A minibinder against a charged helical surface of inorganic pyrophosphatase

A protein surface that mixes charged and nonpolar side chains poses an awkward problem. Covering its hydrocarbon is generally favorable, but doing so can strip water from neighboring charges, which then need new partners. The site considered here, on an inorganic pyrophosphatase from the Terrabacteria group, was of this kind: a helix bearing leucines and isoleucines among acidic residues and lysines, with the amino terminus of the chain alongside.

The target sequence was: MEKIYEAIIEIPMGTKNKYEIDKKNDRIKLDRVLYSPMTYPAEYGFLEFTLAEDNDPLDILVLASSKTFPGCVVDARVVGYLDMVDNGEPDQKIIGVVDSDPRFSHVNEIGDIQVHTRREIKHFFKTYKDLQQNKTVEVYDFHDKIDALELILECKKRYIDNKKK

The starting binder, 73 residues long, was: QRRVSQLPERDQRLFNLLADELEAANFSPAAIEEALSDEDILTPEGQRLLRQYIAEYLNGGEAGRARARAMRR

All structures and binding outcomes described here came from computation, and none was measured.

In the starting model, the binder's first helix lay against the target helix, while its second helix and the following loop reached target Lys3, Lys145, Leu149 and Lys156. Each mutant carried one substitution in the binder and was compared with the parent, meaning the best design up to that point.

The first substitution, p.Ser37Val, altered a serine in the second helix that only grazed target Met1 and Lys3. The calculation strongly disfavored it. No reliable binding arrangement emerged, and the serine's sparse contacts did not explain why, although a branched side chain may have been hard to accommodate there.

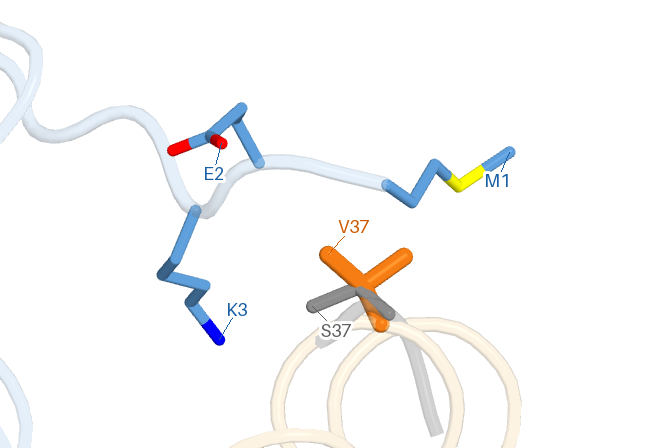
The p.Ser37Val mutant laid onto the parent's pose near target Met1, Glu2 and Lys3, with the old side chain gray, the new one orange and target residues blue. In every panel, a dashed line is a polar contact in that particular model; the text counts only contacts that most of the models share.

In the first helix, p.Arg10Tyr replaced an arginine that formed salt bridges with target Asp144 and Asp147 and rested against Ile146. This mutant fell far behind the parent in silico and could not be placed on the target with confidence. Tyrosine offered nonpolar surface, but presumably could not stand in for a positive charge beside two carboxylates.

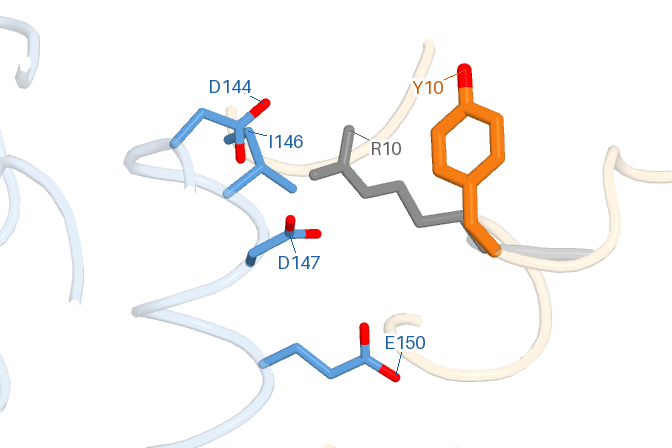
The p.Arg10Tyr mutant laid onto the parent's pose, with target Asp144, Ile146 and Asp147.

One turn along, binder Leu14 lay against target Glu150. With p.Leu14Ile the modelled interface improved greatly, and the mutant became the parent. Isoleucine touched the same glutamate, while in the binder's loop Glu39 gained a hydrogen bond to target Met1, backbone to backbone. Moving the side-chain branch closer to the main chain may have adjusted how the binder sat, though the local contacts did not account for so large a gain.

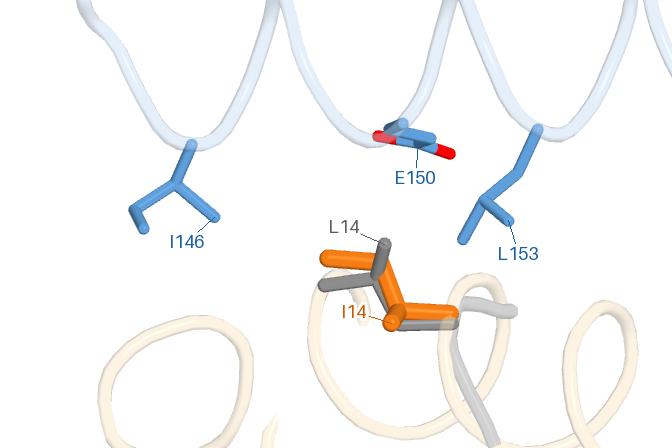
The p.Leu14Ile substitution beside target Ile146, Glu150 and Leu153.

The loop substitution p.Asp40Thr removed a carboxylate that lay near the like charge of target Glu2. It was expected to hurt badly in this parent, and the aspartate stayed. The mutant yielded no trustworthy complex, so there were no contacts to show why relieving an apparent repulsion had fared so poorly.

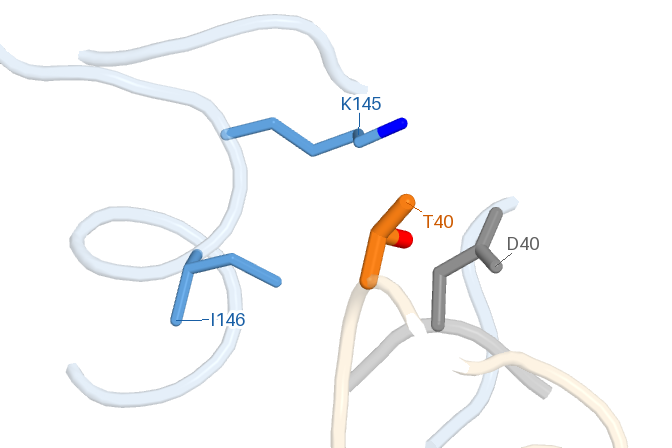
The p.Asp40Thr substitution, drawn with target Lys145 and Ile146.

With p.Ile14Tyr, the isoleucine resting on target Glu150 gave way to a phenol ring. The mutant underperformed severely in silico, and its position on the target was left uncertain. A space that accepted leucine and isoleucine was probably too confined for a long, rigid aromatic group.

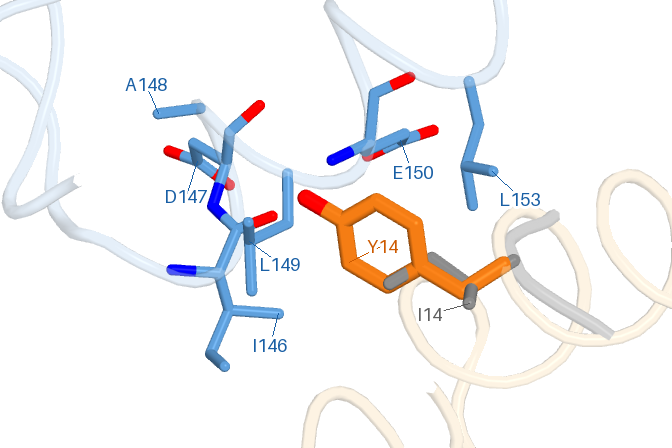
The p.Ile14Tyr mutant laid onto the parent's pose, with target Ile146, Leu149, Glu150 and Leu153.

Farther along the first helix, p.Glu21Leu exchanged a glutamate that was salt-bridged to target Lys156 for a hydrocarbon side chain. The calculation favored the change, and it was carried forward with Ile14. The new leucine lay against target Lys156 and Lys157. Lysine carries its charge at the end of four methylene groups, and covering these may have been worth more than an ion pair competing with water.

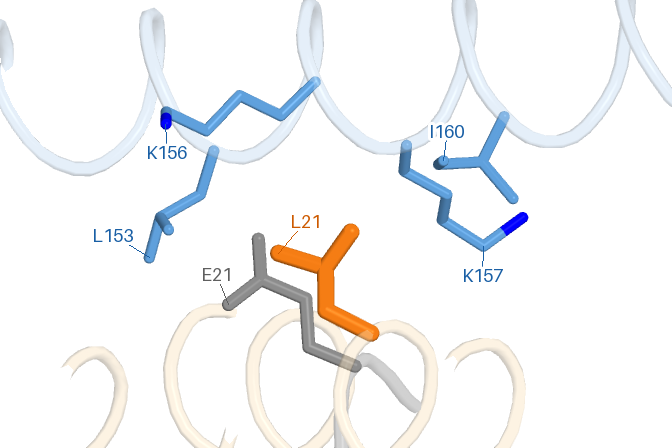
The p.Glu21Leu substitution among target Leu153, Lys156, Lys157 and Ile160.

Binder Arg13 both leaned on target Glu150 and paired with its charge; p.Arg13Gln put a shorter, neutral amide in its place. The mutant was heavily disfavored by the calculation, which found no convincing way to seat it. Glutamine can donate hydrogen bonds, so the result suggested a need for the arginine's charge, its reach, or both.

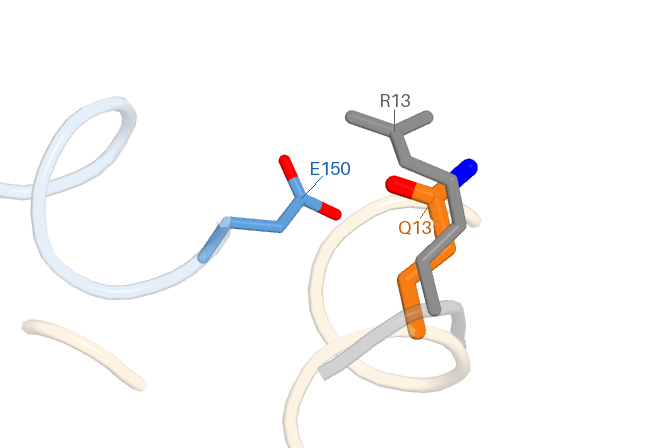
The p.Arg13Gln substitution opposite target Glu150.

Next came p.Asp38Leu. This loop aspartate had paired with target Lys145 in the starting design, but in the current parent it lay against target Lys3. The modelled interface was about as good as before, and the parent was retained. Leucine kept the Lys3 contact. Binder Ser37 gained a backbone hydrogen bond and Asp40 a salt bridge to that lysine, whereas Glu34 lost its bridge to it; binder Ala24 also met target Ile160. These gains and losses apparently offset one another.

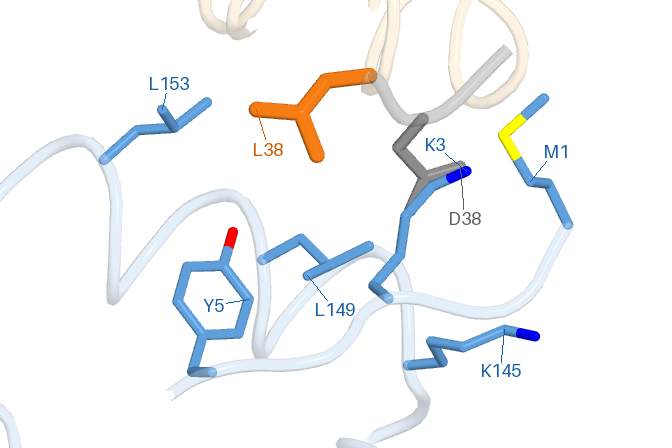
The p.Asp38Leu substitution with target Met1, Lys3, Lys145 and Leu149.

In the same loop, p.Ile41Tyr enlarged a residue that sat against target Leu149. The modelled interface deteriorated. Tyrosine kept that contact and also reached target Met1, Lys3 and Ile146, but the first helix paid a price: binder Ile14 lost touch with target Glu150, and binder Leu17 and Asp20 lost their packing and salt bridge, respectively, with target Lys157. The ring may have won its local contacts by levering the helix out of position.

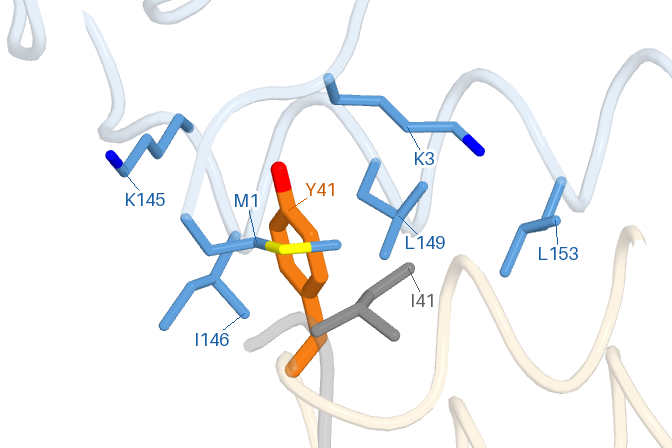
The p.Ile41Tyr substitution with target Met1, Lys3, Ile146 and Leu149.

The substitution p.Arg10Met placed a flexible, uncharged chain where arginine bridged target Asp144 and Asp147 and touched Ile146. It was expected to hurt greatly, and no dependable bound structure was obtained. Methionine and tyrosine differed widely in shape yet fared alike, which pointed to loss of the charged guanidinium group as the likely cause.

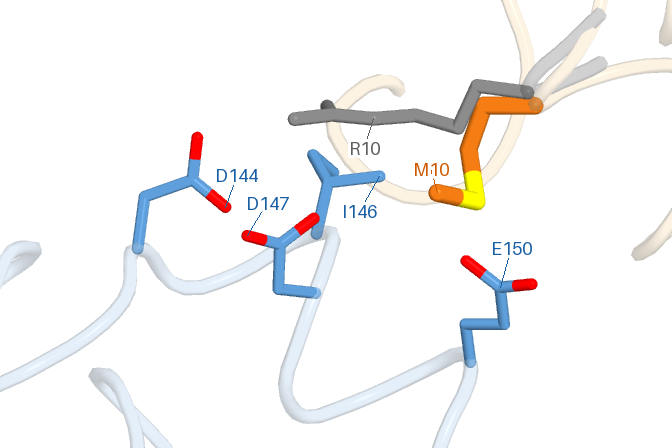
The p.Arg10Met mutant laid onto the parent's pose, with target Asp144, Ile146 and Asp147.

The substitution p.Asp40Thr was then made in the parent carrying Leu21, where the aspartate only brushed target Ile146. This mutant outperformed the parent in silico and replaced it. Threonine settled against target Glu2, as did binder Asp38, which also formed a hydrogen bond to the backbone of target Lys3. Binder Ile41 reached target Leu153, while binder Asp20 gave up its salt bridge to target Lys157. A neutral residue plausibly let the acidic loop approach Glu2. Yet the same substitution had been strongly disfavored in a parent differing only at position 21, so its predicted value depended on the background, for reasons the contacts left unclear.

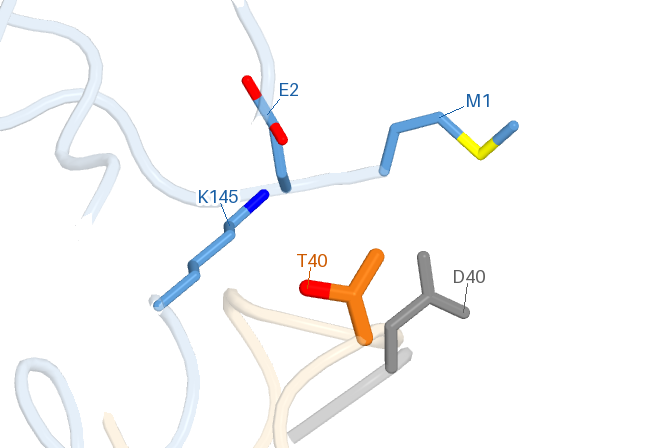
The p.Asp40Thr substitution, drawn with target Met1, Glu2 and Lys145.

Binder Ala24, in the first helix, made only glancing contact with target Ile160 and Lys164. Its enlargement by p.Ala24Tyr caused the modelled interface to deteriorate sharply. The ring did no more than skim Lys164, and binder Asp38 lost its contacts with target Glu2 and Lys3, including the hydrogen bond. The ring seemed to gain nothing locally while unsettling the loop.

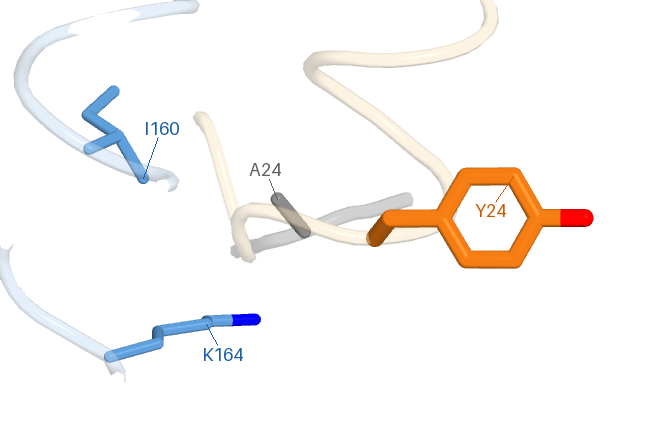
The p.Ala24Tyr substitution near target Ile160 and Lys164.

The substitution p.Ser37Asn introduced a larger polar group where serine lightly touched target Met1, Glu2 and Lys3. The calculation disfavored it by a wide margin. Asparagine retained only a faint contact with Met1. Although binder Asp20 recovered its salt bridge to target Lys157, binder Asp38 lost its contact with target Glu2 and its hydrogen bond to Lys3. Taken with the valine result, this suggested that serine's small size helped the adjoining loop lie against the target.

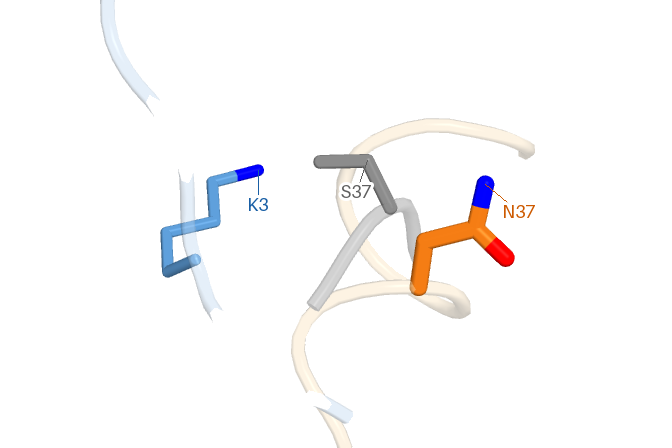
The p.Ser37Asn substitution beside target Lys3.

In p.Leu18Phe, an aromatic ring replaced a first-helix leucine that rested on target Leu153. The mutant underperformed in silico. Phenylalanine met the same residue and no other contact changed, so the cause was not evident; the flat ring may simply have fitted less snugly.

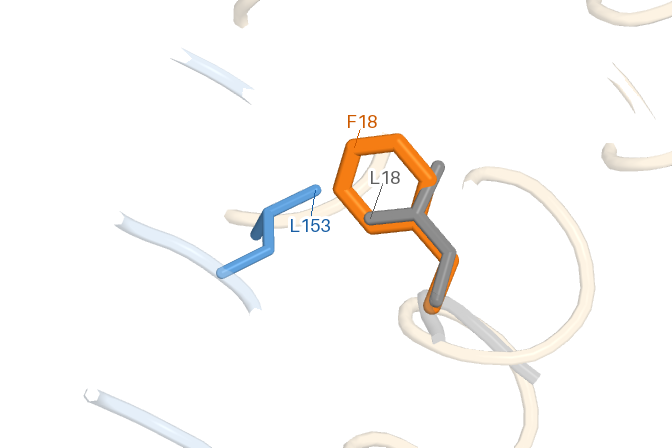
The p.Leu18Phe substitution opposite target Leu153.

The substitution p.Ile14Val trimmed one carbon from the side chain lying against target Glu150. It was expected to hurt, and isoleucine was kept. Valine still touched Glu150, but binder Arg10 traded its salt bridge with target Asp144 for one with Glu150. Binder Arg13 lost its packing against that glutamate, as did Leu21 against target Lys157. A salt bridge from binder Asp20 to Lys157 and a hydrogen bond from binder Ser37 to target Lys3 did not make up the difference. Position 14 appeared to need both isoleucine's volume and its branching near the backbone.

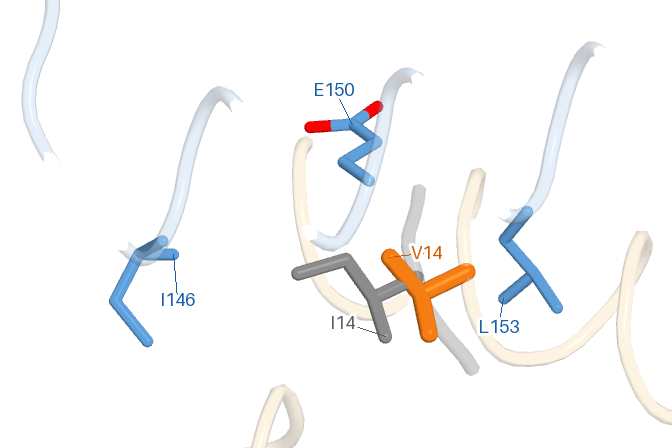
The p.Ile14Val substitution beside target Ile146, Glu150 and Leu153.

With p.Ala24Gln, a flexible amide replaced the methyl group that just reached target Ile160 and Lys164. The calculation was essentially indifferent, and the parent stood. Glutamine formed a hydrogen bond to target Asp161 and a backbone hydrogen bond with Lys164. Such bonds at the rim of an interface may do little more than repay the cost of displacing water and ordering a side chain.

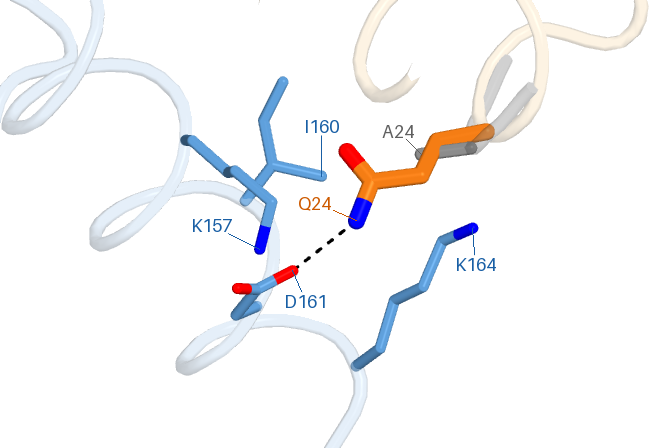
The p.Ala24Gln substitution with target Lys157, Ile160, Asp161 and Lys164.

The best design overall combined p.Leu14Ile, p.Glu21Leu and p.Asp40Thr. It far outperformed the starting binder in silico, and its interface was predicted with confidence.

Its sequence was: QRRVSQLPERDQRIFNLLADLLEAANFSPAAIEEALSDETILTPEGQRLLRQYIAEYLNGGEAGRARARAMRR

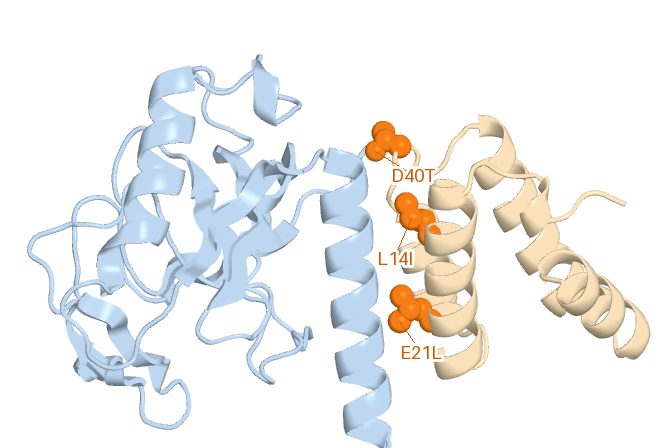
The whole final complex, with the target pale blue, the binder pale orange and the side chains that differ from the start as orange spheres.

The predictions favored a binder that met the acidic end of the target helix with arginines: Arg10 for target Asp144 and Asp147, and Arg13 for target Glu150. Beyond these they favored medium-sized aliphatic side chains, with Ile14 against target Glu150, Leu18 against Leu153, Leu21 against Lys157, and Ile41 against Leu149 and Leu153. Binder Leu17 and Asp20 added packing, and Glu34 bridged target Lys3 and Lys156, though none of the three was varied. The target's amino terminus was best served by a small Ser37 and a closely fitting loop, with hydrogen bonds from binder Asp38 and Glu39 to the target backbone and, when Leu21 was present, threonine at position 40.

The calculations argued against neutralizing either arginine, enlarging Ser37, shortening Ile14, or placing aromatic rings at binder positions 14, 18, 24 and 41. Leucine at position 38 and glutamine at position 24 were tolerated without benefit. Added contacts alone were a poor guide to predicted binding, and the favored design was one in which both the first helix and the loop stayed seated on the target.